Scientist: The target is a bacterial pterin-binding domain-containing protein: MPRAHIDGLTNDQLILDPGIMPIGSDMEGNFKRLMGIIEMIHQDRDLAGINMSVGLSNFTVMLPSKKGDGSPVKSPLESAFLTMVMPPGLNYIVGSVKRKYKLLPDDHPAMQCLNDVLTRDGLNAVLRVMNYFT

The starting minibinder is: MDIEKLKYINLDDDDYDDDDDNYIFAEEIDLDDIAELLGSIADKFKAIVEKIKEIVLQNGFDPYFRLMVISKNGDKPRLYPFLFPPGKDQ

In silico complex, binder last:
Amino acid sequence: MPRAHIDGLTNDQLILDPGIMPIGSDMEGNFKRLMGIIEMIHQDRDLAGINMSVGLSNFTVMLPSKKGDGSPVKSPLESAFLTMVMPPGLNYIVGSVKRKYKLLPDDHPAMQCLNDVLTRDGLNAVLRVMNYFT
Amino acid sequence: MDIEKLKYINLDDDDYDDDDDNYIFAEEIDLDDIAELLGSIADKFKAIVEKIKEIVLQNGFDPYFRLMVISKNGDKPRLYPFLFPPGKDQ
Repeated sequence: MPRAHIDGLTNDQLILDPGIMPIGSDMEGNFKRLMGIIEMIHQDRDLAGINMSVGLSNFTVMLPSKKGDGSPVKSPLESAFLTMVMPPGLNYIVGSVKRKYKLLPDDHPAMQCLNDVLTRDGLNAVLRVMNYFT
Repeated sequence: MDIEKLKYINLDDDDYDDDDDNYIFAEEIDLDDIAELLGSIADKFKAIVEKIKEIVLQNGFDPYFRLMVISKNGDKPRLYPFLFPPGKDQ
């Protein structure tokens, strides 16, 4: 017999991290899969109110820290990702936090990079990321 | 949308590193420390895990996702991470 207790689990007590894979070597479309997972969770009525998080440093792992002109590579790409996924409900960063992120305008080069990657497959997606920082 | 709405949970490096030492590997929930939290709600928690598994599989194979529970135990909320599925067999 279950004990009657009024403190039920609510979806806003949950944080889902579906896992994020490195963008620089994404031959298999894992970025597209993650975007699809986030959107399906956002649309699902049984999960309404659930929180989401990803390990953003893993998204940009093994990319250089700076472009040839000295401007940063990783933080703008991570901010671009957040700009895309905060509206469908990604709202937590869990772990050691050292970066300050900002939402980026649609014409920012990092946003253009990620949007281009989402329209490409295999090597073409990987080469697009390489073009961003070379 | 405002970037200030992004919430941060800063984990102690000793207790919440991203390595497997800080996670409970389970296909089902079995935590003595949160047994009272999960008592009457265990069926709901399992249903949510199964829904997430369906969504993950529909979008591709990913054998690992992390689901964290924020306990609302009075004024002392706690974060209980669960890693799914267990790290065996690959």

Where do they meet?

Colleague: The binder's first strand pairs with the target around Ile93, and its second with target Gln13 to Asp17. Its second helix covers target Leu9, Ile37, Met40 and Leu47, while its N-terminus lies near target Met86. All structures and binding outcomes here are computed predictions, not measurements.

Scientist: What's the verdict on the first step, M1F with K51T?

Colleague: Detrimental, as predicted binding goes. Phe1 trades target Leu103 for Pro87. In the second helix, Thr51 loses lysine's salt bridges to target Asp44 and Asp46, plausibly because it is short and uncharged.

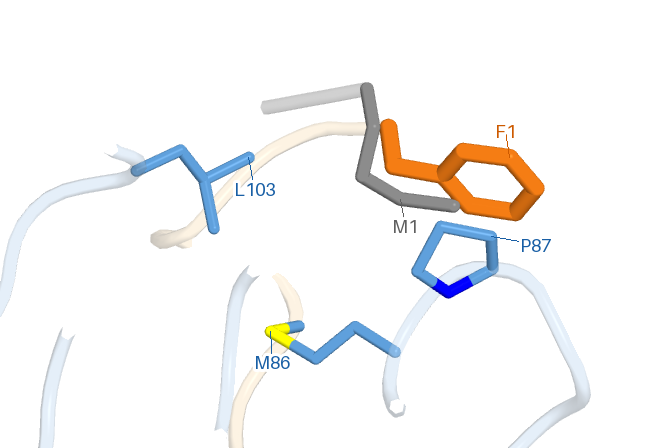
M1F near target Met86, Pro87 and Leu103, with the old side chain gray, the new orange and the target blue. Throughout, dashed lines are the polar contacts of just the one model drawn; the discussion ignores those that don't recur across predictions.

Scientist: Any binding penalty from K51E with I55V?

Colleague: Yes, a predicted penalty. Glu51 loses the salt bridges and may be repelled by the target's aspartates. Val55 also loses isoleucine's hold on target Ile37, Met40 and Ile41.

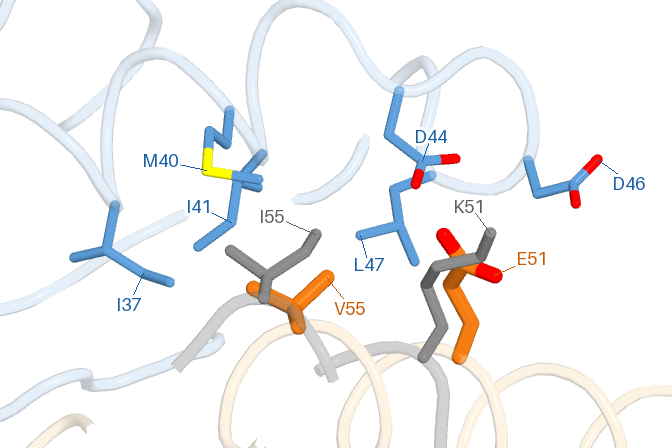
K51E and I55V near target Ile37, Met40, Asp44 and Asp46.

Scientist: Is the binder worse after K51R and R66Y?

Colleague: No, it should bind about the same. Arg51 stays positive and bridges to target Asp44, though not Asp46. Tyr66 keeps the backbone hydrogen bond to target Asp17. The starting design remains the current lead.

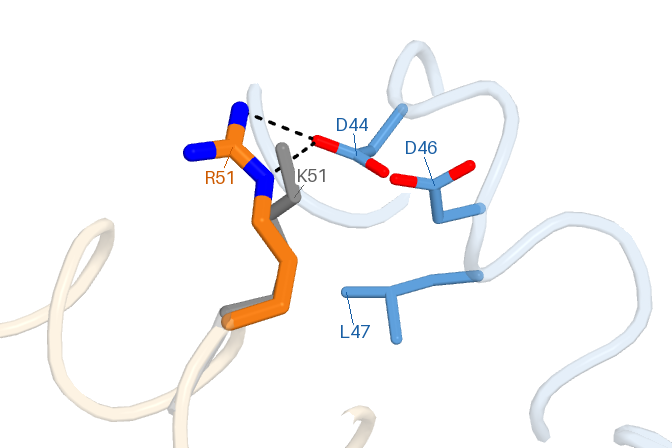
K51R beside target Asp44, Asp46 and Leu47.

Scientist: Your verdict on F65L with L67K?

Colleague: Very detrimental in the model. These second-strand positions covered target Leu14, Leu16 and Pro18, and neither replacement makes steady contact. The binder shifts, losing backbone bonds to target Ile15 and Asp17. Lysine probably suits this greasy patch poorly.

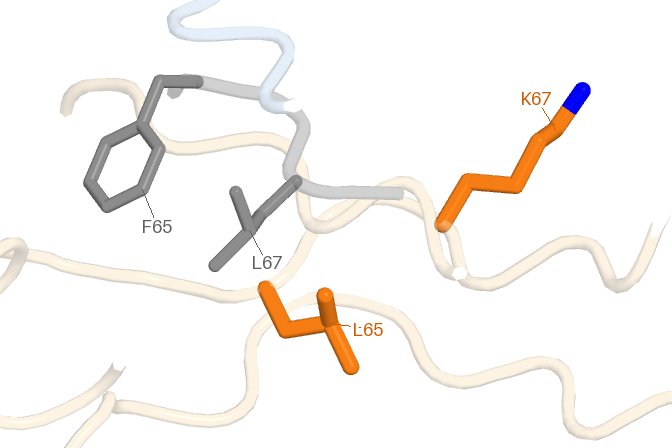
F65L and L67K, with the old binder laid onto the new pose and no target residue close enough to draw.

Scientist: Does K51W with Q58F carry a penalty?

Colleague: It is predicted to. Trp51 reaches target Met40 and Ile41 and hydrogen-bonds to Asp44, but cannot form a salt bridge. Phe58 loses glutamine's contact with target Met40, and the binder shifts.

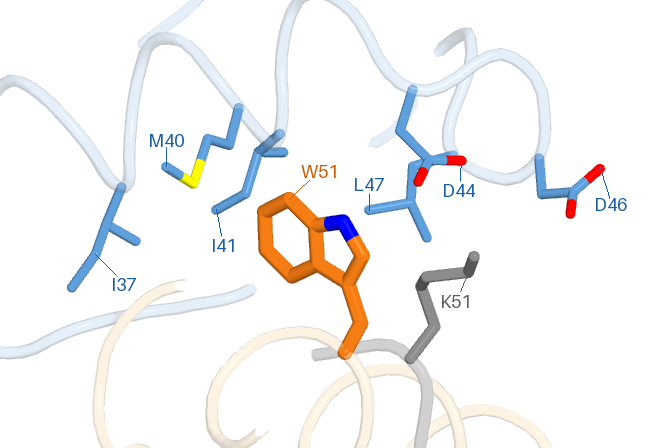
K51W near target Met40, Ile41 and Asp44.

Scientist: Is binding worse with I55V and R66N than in the current lead?

Colleague: No, it is predicted to be better, and this becomes the current lead. Val55 here keeps target Ile37, Met40 and Ile41, so its earlier detachment seems to depend on context. Asn66 retains the backbone bond to target Asp17, and binder Leu11 gains one to target Gly95. Neither edit can take sole credit.

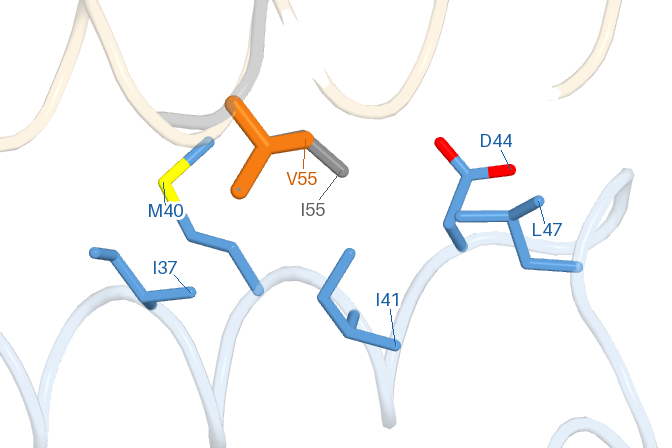
I55V against target Ile37, Met40 and Ile41.

Scientist: And the verdict on E36N with L67I?

Colleague: Detrimental, by the prediction. Binder position 36, in the first helix, had little contact to lose. Leu67 rested on target Leu14 and Leu16, which isoleucine only grazes, so shape may matter as well as hydrophobicity.

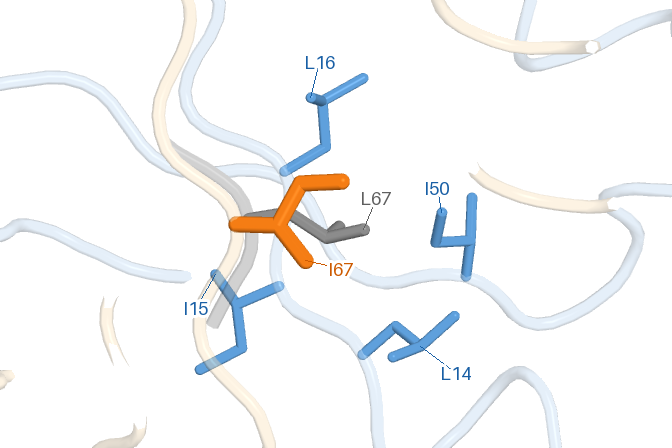
L67I near target Leu14, Ile15 and Leu16.

Scientist: Any cost to Y16D with N59S?

Colleague: Yes, modelled binding weakens. Binder loop position 16 has no steady contact either way. At the second helix's end, the shorter Ser59 keeps target Ile37 but loses Gly36, and binder Val55 and Gln58 lose contacts too.

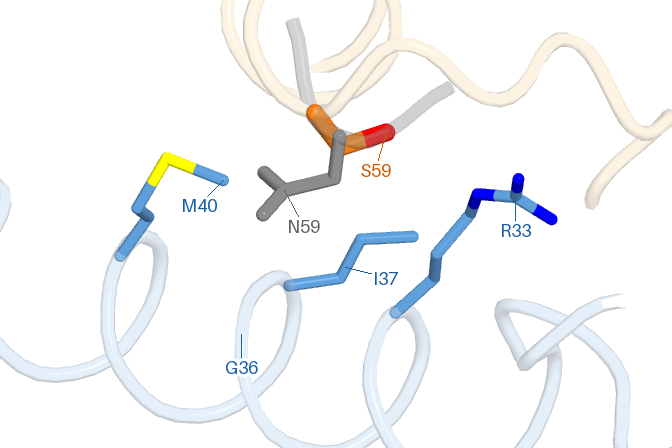
N59S near target Gly36 and Ile37.

Scientist: Do I52V and Q58E leave a worse binder?

Colleague: Yes, it is expected to bind worse. Val52 still meets target Leu16, and Glu58 still meets target Met40. Binder Asn59 slips off target Gly36, but the contacts offer little explanation.

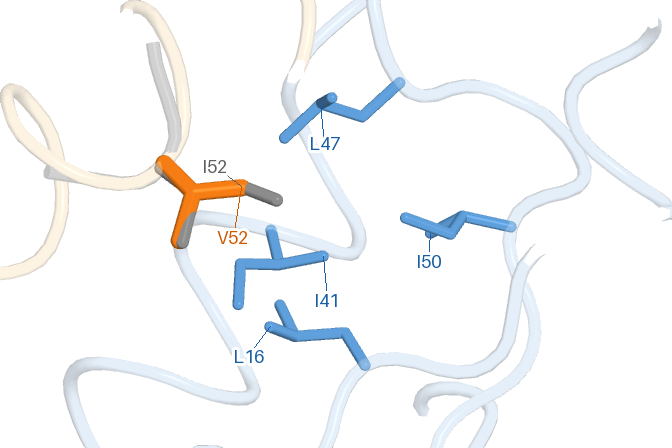
I52V near target Leu16 and Leu47.

Scientist: How do you judge L11H with V69T?

Colleague: Strongly detrimental to predicted binding. Binder Leu11, just past the first strand, lay on target Val94 and bonded to Gly95's backbone; histidine merely brushes Val94. Position 69 makes scant contact either way. Both edits add polarity near hydrophobic target residues, which may be the trouble.

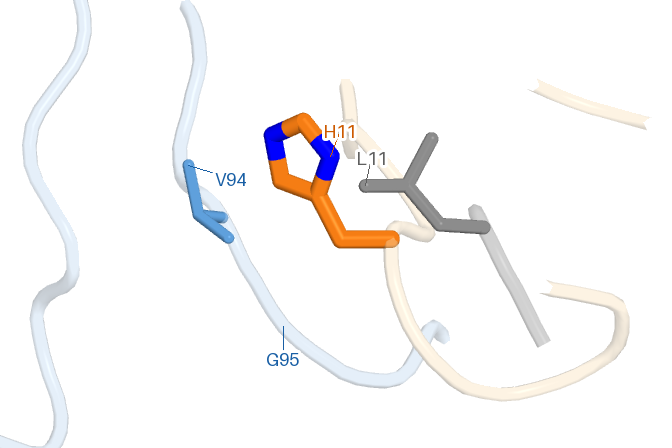
L11H beside target Val94 and Gly95.

Scientist: Is there a penalty for K7Y with M68K?

Colleague: A large predicted one. Tyr7 preserves the strand pairing and the contact with target Tyr92. Lys68 keeps target Ile15 but loses Val94, and binder Leu11 leaves target Gly95. A charge may be unwelcome beside these nonpolar residues.

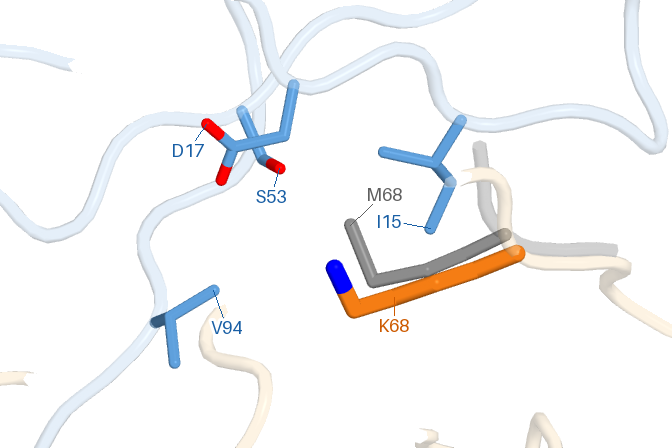
M68K near target Ile15, Asp17 and Val94.

Scientist: Is the binder worse after M1F and F65M?

Colleague: Yes, far worse in the model. Phe1 again loses target Leu103, and binder Ile3 loses target Lys102, suggesting a looser N-terminus. Met65 keeps target Leu16 and adds Pro18, so lost packing there is no explanation.

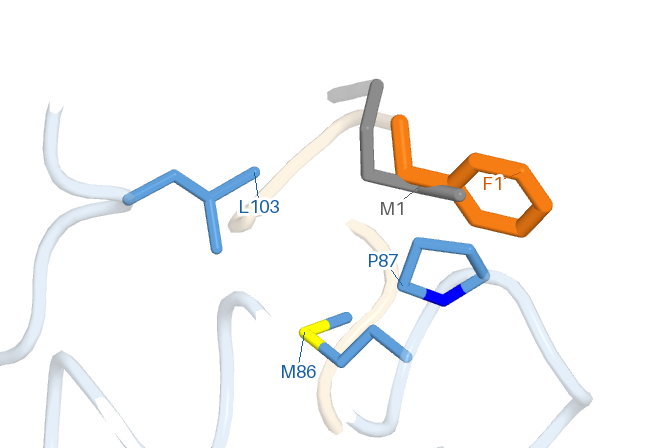
M1F near target Met86, Pro87 and Leu103.

Scientist: What's the verdict on V56R with L79D?

Colleague: Heavily detrimental, by the prediction. Val56 only skimmed target Ile37, while arginine hydrogen-bonds to target Pro18's backbone. In the third strand, Asp79 loses leucine's faint contact with target Ile15 and Val94. Charges at these formerly hydrophobic positions might disturb the binder's own packing.

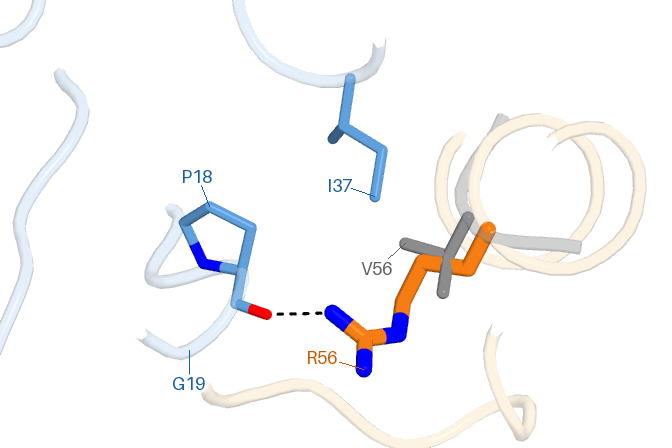
V56R near target Pro18, Gly19 and Ile37.

Scientist: Any binding penalty from I52Y with I70Y?

Colleague: Yes, a severe predicted one, and the model cannot place the binder confidently. Binder Ile52 sat on target Leu16, and binder Ile70 on target Gln13 and Ile15. Tyrosine may be too bulky, but there are no reliable new contacts to check.

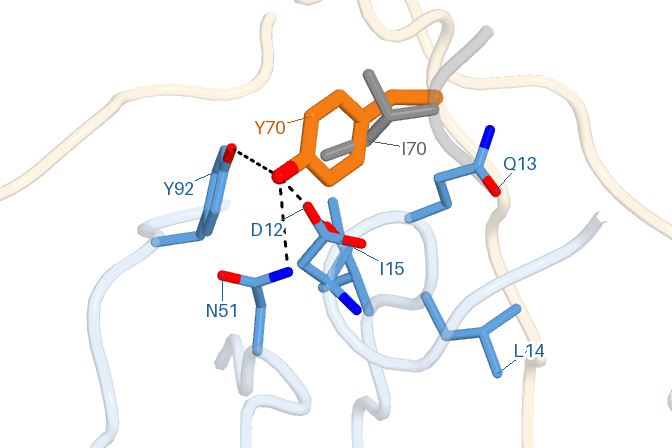
I70Y near target Gln13, Leu14 and Ile15.

Scientist: Do L6N and N59Y bind worse than the current lead?

Colleague: Yes, they are expected to bind much worse. Binder Leu6 nestled among target Leu82, Met86, Asn91, Tyr92 and Ile93; polar asparagine only grazes Tyr92. Tyr59 adds target Arg33 and Met40, so the vacated hydrophobic pocket is the likelier cause.

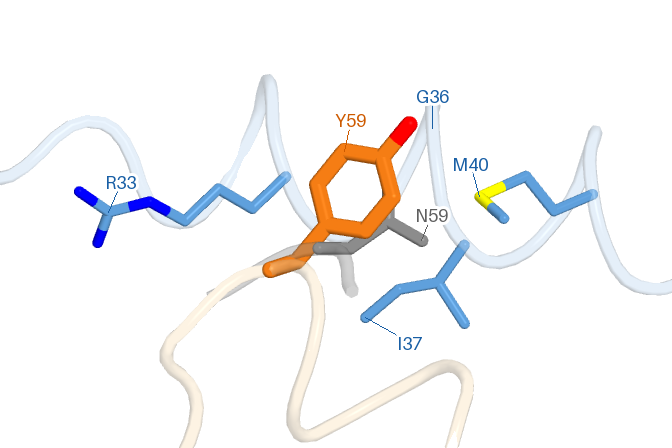
N59Y against target Arg33, Gly36, Ile37 and Met40.

Scientist: Your verdict on N10Q with N59I?

Colleague: Very detrimental to modelled binding. Binder loop position 10 stays marginal, near target Gly95 and Ser96. Ile59 exchanges target Gly36 and Ile37 for Arg33, and the binder shifts. Asparagine may cap the helix better than a branched side chain.

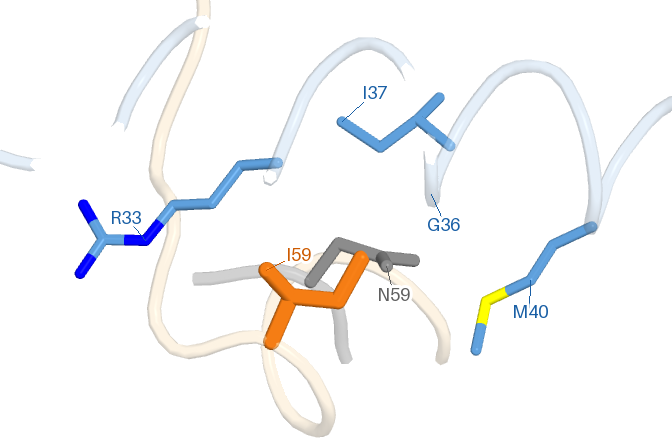
N59I near target Arg33, Gly36 and Ile37.

Scientist: Any cost to D12A with F65Y?

Colleague: Yes, a large computed cost. Binder Ala12 loses aspartate's contact with target Ser96, and Tyr65 only skims target Leu16, where phenylalanine sat firmly. The added hydroxyl may fit that nonpolar surface badly.

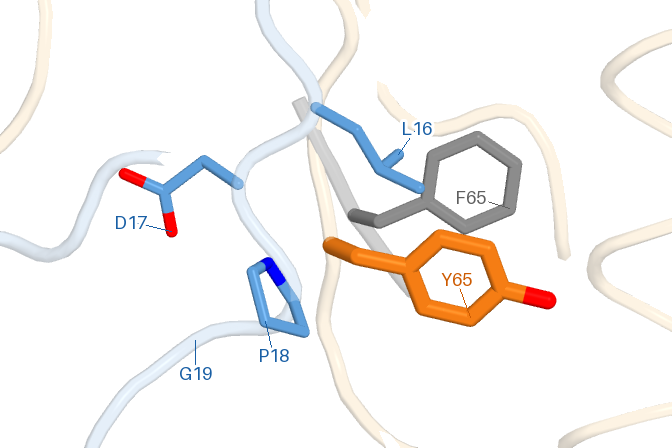
F65Y near target Leu16, Asp17 and Pro18.

Scientist: Is it a worse binder with L6V and Y64R?

Colleague: Yes, predicted binding is far worse. Val6 keeps target Met86 and Ile93 but loses Leu82, Asn91 and Tyr92, so it probably underfills the pocket. Binder loop position 64 hardly reaches target Pro18 either way.

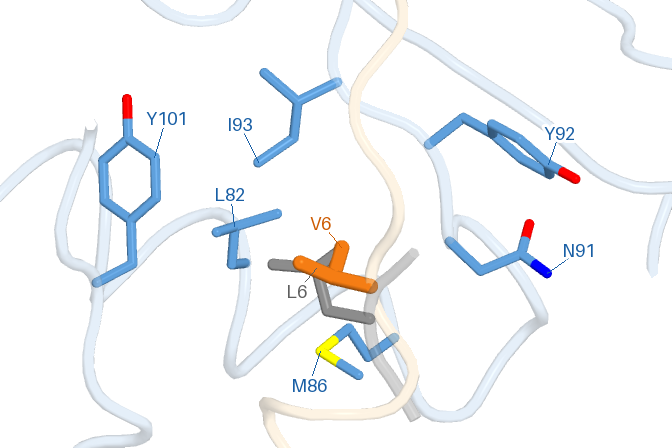
L6V among target Leu82, Met86, Tyr92 and Ile93.

Scientist: And the verdict on F61L with M68F?

Colleague: Beneficial in the prediction, so this becomes the current lead. Binder Leu61, in a loop, keeps target Arg33 but gives up Asn30 and Ile37. Phe68 keeps its packing and backbone bond with target Ile15 but loses Val94. The gain may be indirect: binder Leu37 now packs against and backbone-bonds to target Ile6, and binder Asn59 hydrogen-bonds to target Arg33. The edits' separate effects are unknown.

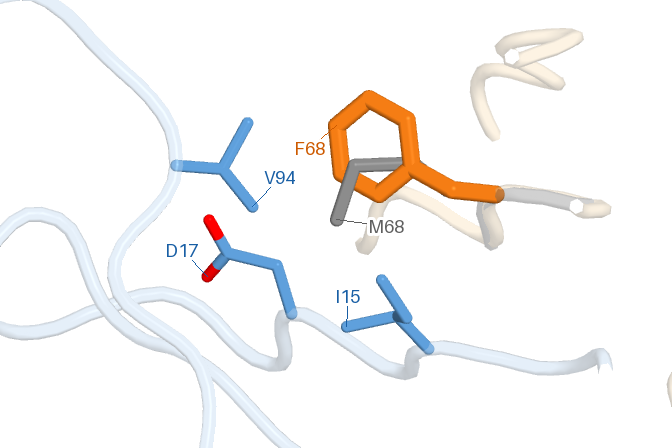
M68F near target Ile15, Asp17 and Val94.

Scientist: Which design is best overall?

Colleague: That one, carrying I55V, R66N, F61L and M68F. Its modelled interface is confident, and it is predicted to bind far better than the start: MDIEKLKYINLDDDDYDDDDDNYIFAEEIDLDDIAELLGSIADKFKAIVEKIKEVVLQNGLDPYFNLFVISKNGDKPRLYPFLFPPGKDQ

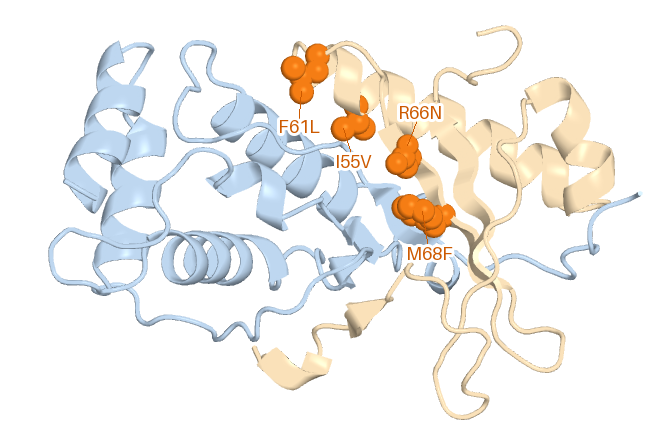
The final complex, with the target pale blue, the binder pale orange and the changed side chains as orange spheres.

Scientist: So what does this target want from a binder?

Colleague: The predictions favor backbone pairing along two stretches: binder residues 7 and 9 with target Asn91 to Gly95, and binder residues 66, 68 and 70 with target Asp17, Ile15 and Gln13. Position 66 accepts quite different side chains, presumably because its backbone does the work.

Around that pairing, they favor closely fitted hydrophobic side chains on the binder: Leu6 in the pocket by target Met86, Leu11 on target Val94, Ile52, Phe65 and Leu67 over target Leu16, and phenylalanine or methionine at 68 against target Ile15. The binder's second helix does best with valine or isoleucine at 55, asparagine at 59, and lysine or arginine at 51 facing target Asp44.

They disfavor removing that positive charge, shrinking Leu6, putting polar or charged groups on the hydrophobic patches, and adding aromatic bulk at binder positions 1, 52 or 70. Since the edits came in pairs, each single-position preference remains an inference.